Our target is a STAS domain-containing protein from Streptomyces.

Its sequence is: MTAHPPGDGLTVTTPDRRTAHLHLSGELDHTTAEELLAAALQQIAAQPHLRDLHLDCAHVRACDPMGLSLLLALHRRTSAAGIHLHLDARPPAMDRLLTVTGTLTHLTSPPGEQGTVPAG

The starting antibody Fv, numbered sequentially along each chain, is: VH: QVHLVQSGSELKKPGASVKVSCKASGYFILFTAIKWVRQAPGQGLEWMGWIGLDNGETAYAQGFTGRFVFSLDTSVDTAFLEISSLKTEDTGIYYCATLFAVPASPSTGTLRYKAVWGRGTLVTVSS VL: QSVLTQPPSASGTPGQSVNISCSGSSSNIGGKSVYWYQQLPGTAPKLLIYRNDMTASGVPDRFSGSKSDTSASLAISGLRSEDEADYYCATTDLLTYTRLFGGGTKLTVL

Modelled complex:
Amino acid sequence: MTAHPPGDGLTVTTPDRRTAHLHLSGELDHTTAEELLAAALQQIAAQPHLRDLHLDCAHVRACDPMGLSLLLALHRRTSAAGIHLHLDARPPAMDRLLTVTGTLTHLTSPPGEQGTVPAG
Amino acid sequence: QVHLVQSGSELKKPGASVKVSCKASGYFILFTAIKWVRQAPGQGLEWMGWIGLDNGETAYAQGFTGRFVFSLDTSVDTAFLEISSLKTEDTGIYYCATLFAVPASPSTGTLRYKAVWGRGTLVTVSS
Amino acid sequence: QSVLTQPPSASGTPGQSVNISCSGSSSNIGGKSVYWYQQLPGTAPKLLIYRNDMTASGVPDRFSGSKSDTSASLAISGLRSEDEADYYCATTDLLTYTRLFGGGTKLTVL
């Protein structure tokens, strides 16, 4: 069992070869969202049978518009690979941001069922 | 075994243009973004901005929003930096870089990060 | 304007330890993660430390980072001649989403 590191960080668990979990903490801004994207791309490359990518958001303290832009980029990459992106345990502030920007349904939709990303 | 191969040195006069290339050796689709960094002679590092490899969106640091243009040619896995209306103060080494995640340990599921840098391209602007 | 201040030089002898400081403000180091880069003479920079204290892939454990309030420090133990290089701290500018580099510290190993 891997303990979640104190402070800002990202850890990975792989319960099976179809599933990966990324455990987020801290702020999701331009820099940390790029690190998240790099971690996700590493998992996609390392697990050819990956079907479900779970982001555990319980410990995310903040998400700003640049962090959201990189989540949208991540969703495009997972969708192109036929992988379902899950945003688990989202804090209320994160839910509010995704709802106000109109991106929640898009970011949580399975591949091949998404509509276009809402403007702005 | 990821490499970023940058184009060779450039000698230019003020007012000219230059286009620096940064070619990825494999795995371009797995890169997050290409970042550009300038280093003037005898000086420190200066962040210029980045271009996202997903859709080509760009962000430029303050001071680099006019004459500096990032672009991509994904058919040859290459990022470009173009500088127009060159000034002598543009003289320096221009680096491209990207971020790559690697496993730290299989027993903990922890990832580490590695920055992959090109060797740099010297651009000299003199009368 | 945000500025990250490093001493312009530092020195040590093989086998000893050295610390390189990086001073900033609440709008950069105080609120965002600190990164450290090594630049060996004539080469591209190399990431040493990310997120204040995490060692980058391939970097020996004798390199470590720390952060307190609005300052950060890079510690190098067991100095070797190959550690002679320029060292840069970096963080994110809260207002522009761009990296802010310190001025660099030239480390000499005597």

Every structure and outcome here is predicted rather than measured, so real binding may differ.

We begin with heavy I29T/G109A and light G31R, which leave the modelled interaction about as strong as before. Heavy 29 hydrogen-bonds to target R77, and heavy 109 to target V12, but both use their backbones, and both bonds survive the change of side chain. Light G31 only grazes target E27, and the arginine replacing it finds no steady partner despite its complementary charge. The starting design remains our template, the best design so far, on which each mutant is built.

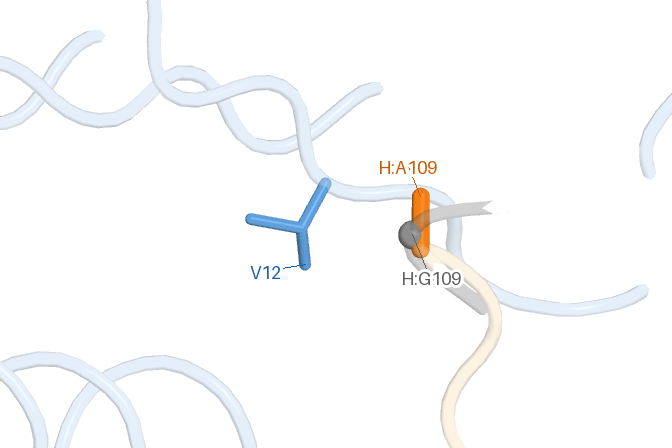
Heavy G109A beside target V12, with the old side chain in gray, the new one in orange and the target in blue. These views use one predicted model apiece and draw its polar contacts as dashes; the text follows the consensus of the predictions, so the two can differ.

Next comes heavy D54E/A101T with light Y35F, a mutant strongly disfavored by the calculation. In the template, heavy D54 forms salt bridges with target R76 and R77, heavy A101 rests against target A38, and light Y35 hydrogen-bonds to target E35. We have lengthened the acid, enlarged the alanine and removed the tyrosine's hydroxyl. Any of these could hurt, but the mutant cannot be placed reliably on the target, so we have no new contacts to inspect.

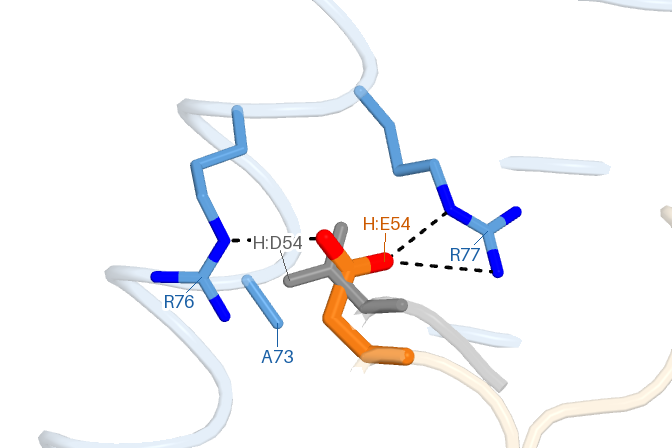
Heavy D54E with target A73, R76 and R77.

Heavy L30V/L53Q/L99I with light R51Y is far less likely to bind, by the model. Again the binding geometry is uncertain. Light R51 normally pairs its positive charge with target E35, which tyrosine cannot do, and branching at heavy 99 may disturb packing against target E34 and E35. Both explanations are plausible, but four simultaneous substitutions prevent us from assigning blame.

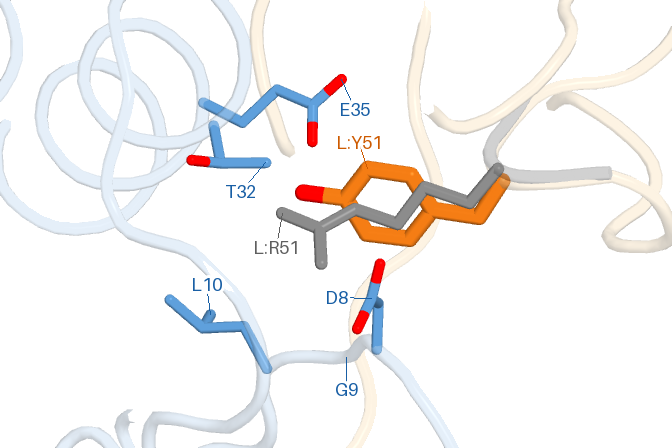
Light R51Y, overlaid on the template's pose, with target D8, G9, L10, T32 and E35.

Now take heavy A33V alone: it is expected to be a stronger binder. Alanine at this CDR-H1 position brushes target E34, while valine also just reaches target L70. Elsewhere, heavy T32 gains a backbone hydrogen bond to target R77, heavy E57 a salt bridge to target R76, and light R99 a hydrogen bond to target T31, although heavy D54 loses its bridge to target R77. The extra bulk may therefore help by adjusting how the antibody sits. This becomes the template.

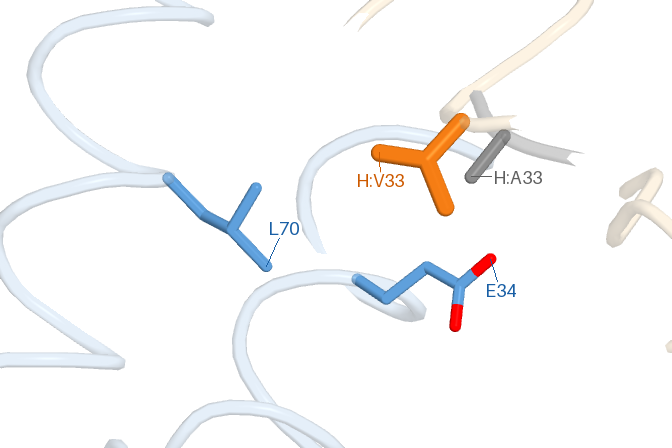
Heavy A33V with target E34 and L70.

With heavy T32N and light Y35N, the modelled interaction gets much weaker. Heavy T32 hydrogen-bonds to target E34 and R77 and lies against target L37 and A38; asparagine keeps only the L37 contact. Light Y35 covers target T31 and E35 and hydrogen-bonds to the latter, whereas the shorter asparagine scarcely reaches T31. Being polar is apparently no substitute for having suitable shape and reach.

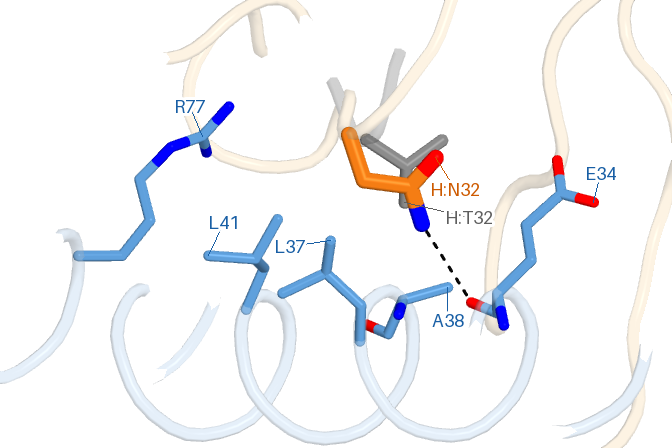
Heavy T32N with target E34, L37, A38, L41 and R77.

The calculation favors our next mutant, heavy G52L with light K32H. In CDR-H2, a glycine with no lasting contact becomes a leucine nestled against target L70 and A73, a natural hydrophobic match. In CDR-L1, lysine's salt bridges to target E27, D29 and D64 give way to a histidine that leans on E27 and hydrogen-bonds to D29. The new packing may outweigh the lost charge pairs, or histidine may simply fit well. We carry both forward.

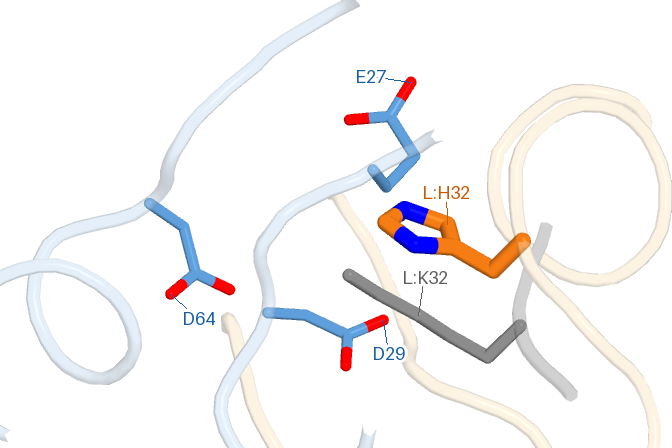
Light K32H with target E27, D29 and D64.

Heavy I29P/T32P/L53T is more likely to bind, by the model. Proline at heavy 29 keeps the backbone hydrogen bond to target R77, as its carbonyl can still accept one. Heavy P32 adds target E34 to the packing against L37 and A38, and heavy T53 hydrogen-bonds to target R77 where leucine had no stable partner. The prolines may also stiffen CDR-H1 in a useful shape. All three join the template.

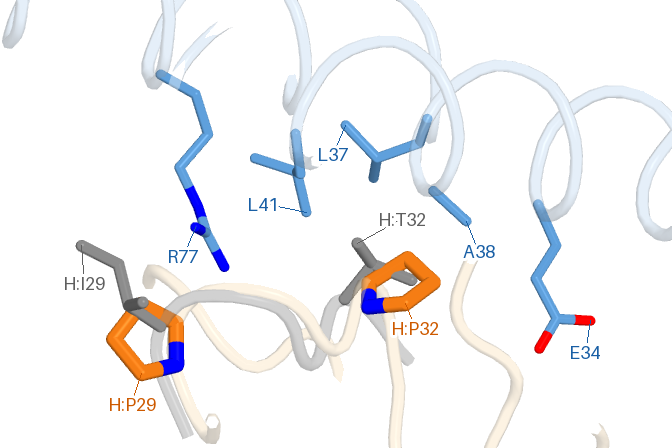
Heavy T32P and I29P with target E34, L37, A38, L41 and R77.

When we add heavy F31V/L111A/Y113F and light G31S, the modelled interaction gets stronger. Heavy 31 and 111 shrink but keep their backbone bonds to target R77 and L10, respectively, although heavy 111 stops packing against target V12. Heavy F113 gives up a hydrogen bond to the backbone of target E35 and extends its packing to target A39. Light 31 still only skims target E27.

Meanwhile, heavy P103 and T108 settle against target Q42 and T13, and heavy P32 and L52 lose some packing. Perhaps trimming side chains lets CDR-H3 lie closer, though no single substitution can take the credit. This is our new template.

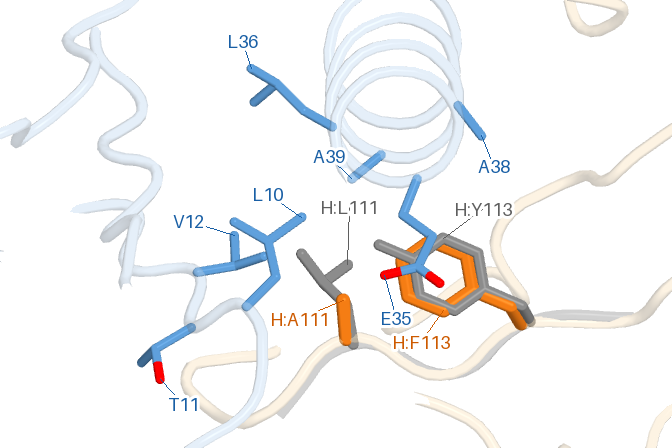
Heavy Y113F and L111A with target residues including L10, V12, E35, A38 and A39.

Heavy T108N is neither favored nor disfavored by the calculation. The asparagine preserves this CDR-H3 position's contact with target T13 and adds hydrogen bonds to the backbone and side chain of target T14. Why no gain? The contacts do not tell us, although such bonds may merely replace bonds to water. We keep the threonine.

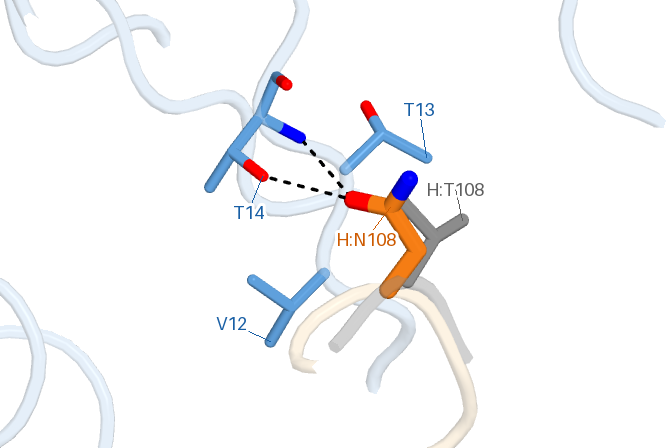
Heavy T108N with target V12, T13 and T14.

Turning to CDR-L3, light R99L is expected to bind about as well as the template. Arginine touches and hydrogen-bonds to target T31; leucine instead contacts target H30 and bonds to it through the backbone. Light Y35 picks up a hydrogen bond to target T31, and heavy W50 meets target L70. It looks like an even trade, and the template stays.

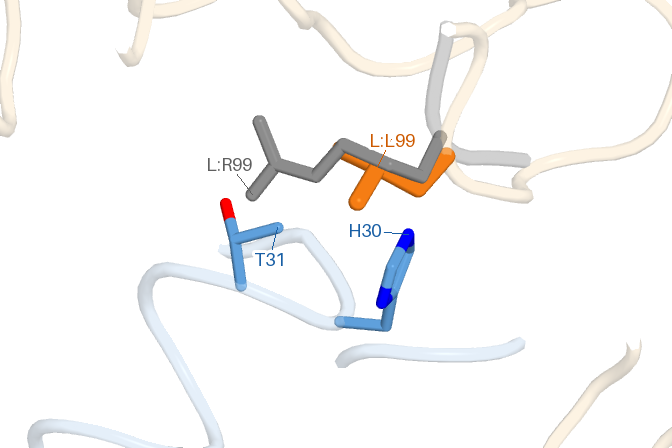
Light R99L with target H30 and T31.

Heavy D54L/S107L is expected to be a weaker binder. Leucine at heavy 54 lies against target L37, A73 and R77 but cannot keep the salt bridge to target R76. The hydrogen bonds from heavy P29, V31 and T53 to target R77 disappear too. Heavy 107 moves from grazing target V12 and T14 to packing against target Q47. The added nonpolar contact seems too little to repay the disrupted polar network, so we keep neither substitution.

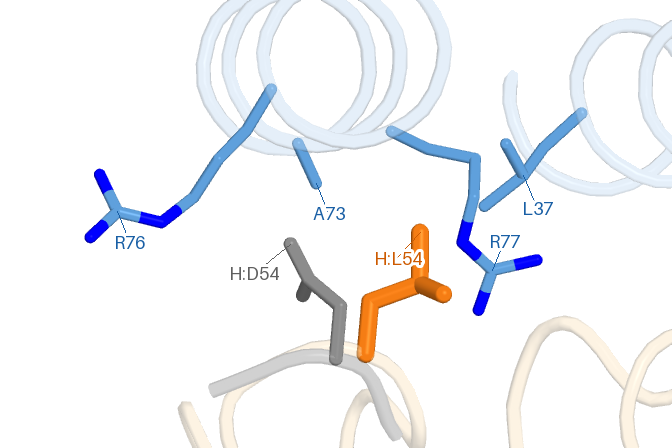
Heavy D54L with target L37, A73, R76 and R77.

For heavy D54Y with light Y35F/T92S, the modelled interaction gets far weaker. The new tyrosine lies along target R76, R77 and A80 without the salt bridge, and heavy V31 loses its bond to target R77. Light F35 retains target T31 but lets go of target E35, while light S92 shifts its hydrogen bond from target D29 to H30. Polar contacts in separate patches change together, which may account for the size of the loss.

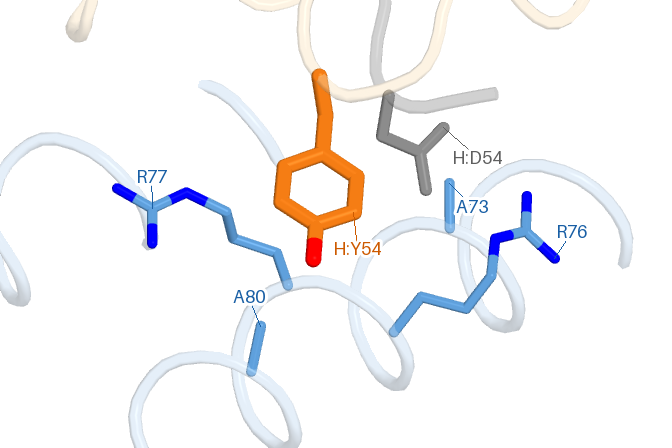
Heavy D54Y with target A73, R76, R77 and A80.

By the model, heavy N55S with light R99L is about as likely to bind as the template. Serine at heavy 55 preserves asparagine's hydrogen bond to target R76, suggesting that either small polar residue will serve. Light L99 again exchanges target T31 for H30, with light Y35 bonding to T31 instead. We leave the template as it is.

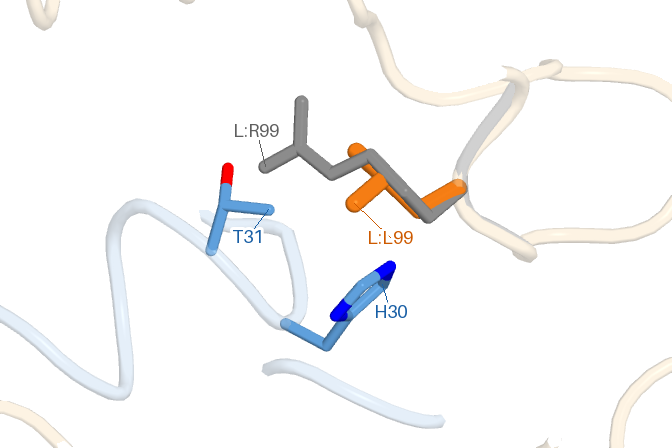
Light R99L in this double mutant, with target H30 and T31.

Light R51S/T92I is heavily disfavored by the calculation. Serine cannot reproduce the salt bridge from light R51 to target E35, and isoleucine lacks the hydroxyl with which light T92 bonds to target D29. No dependable binding arrangement emerges, so the loss of these acid partners is a likely cause rather than a demonstrated one.

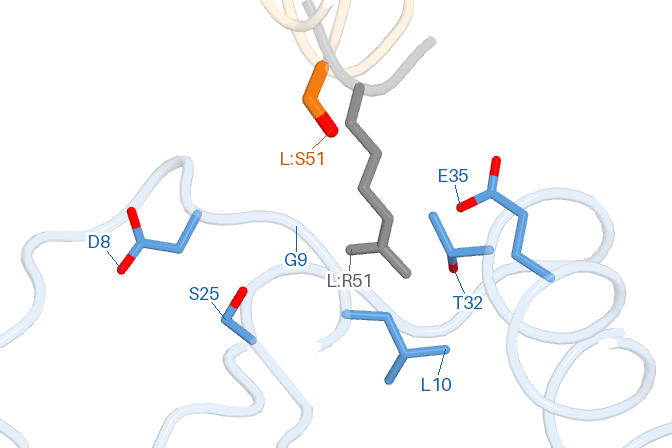
Light R51S, overlaid on the template's pose, with target D8, G9, L10, S25, T32 and E35.

Our best design therefore carries heavy I29P/F31V/T32P/A33V/G52L/L53T/L111A/Y113F and light G31S/K32H, and it is expected to be a much stronger binder than the starting antibody.

Its sequence is: VH: QVHLVQSGSELKKPGASVKVSCKASGYFPLVPVIKWVRQAPGQGLEWMGWILTDNGETAYAQGFTGRFVFSLDTSVDTAFLEISSLKTEDTGIYYCATLFAVPASPSTGTARFKAVWGRGTLVTVSS VL: QSVLTQPPSASGTPGQSVNISCSGSSSNIGSHSVYWYQQLPGTAPKLLIYRNDMTASGVPDRFSGSKSDTSASLAISGLRSEDEADYYCATTDLLTYTRLFGGGTKLTVL

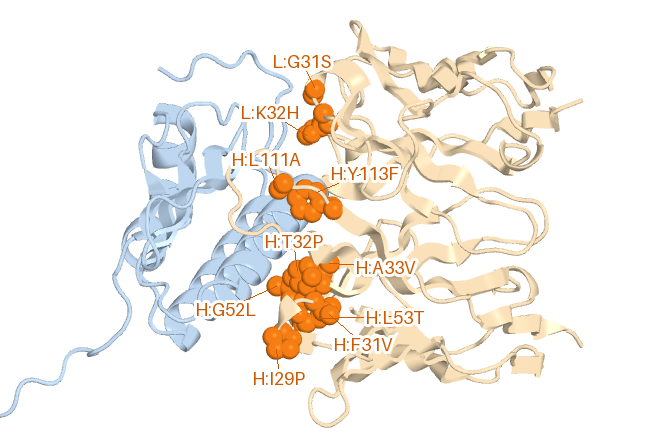
The final complex, with the target in pale blue, the antibody in pale orange and side chains that differ from the start as orange spheres.

So what does this target want? The predictions favor complementary partners for its charged residues. Among the target's acids, E34 pairs with heavy K35, E35 with light R51 and Y35, and D29 with light H32 and T92. Target R76 and R77 suit a short acid at heavy 54, small polar neighbors at heavy 53 and 55, and backbone hydrogen bonds from heavy 29 and 31.

Around these, the favored designs place nonpolar side chains against the target's helices: valine at heavy 33, the only gain shown in isolation, along with proline at heavy 32, leucine at heavy 52 and phenylalanine at heavy 113. Small residues suffice at heavy 109 and 111, whose backbones pair with target V12 and L10.

The predictions argue against replacing heavy D54 or light Y35, R51 or T92: every mutant that does so fares worse, though always alongside other substitutions. Extra hydrogen bonds alone promise no gain. What the model favors is closer packing that keeps those polar anchors in place.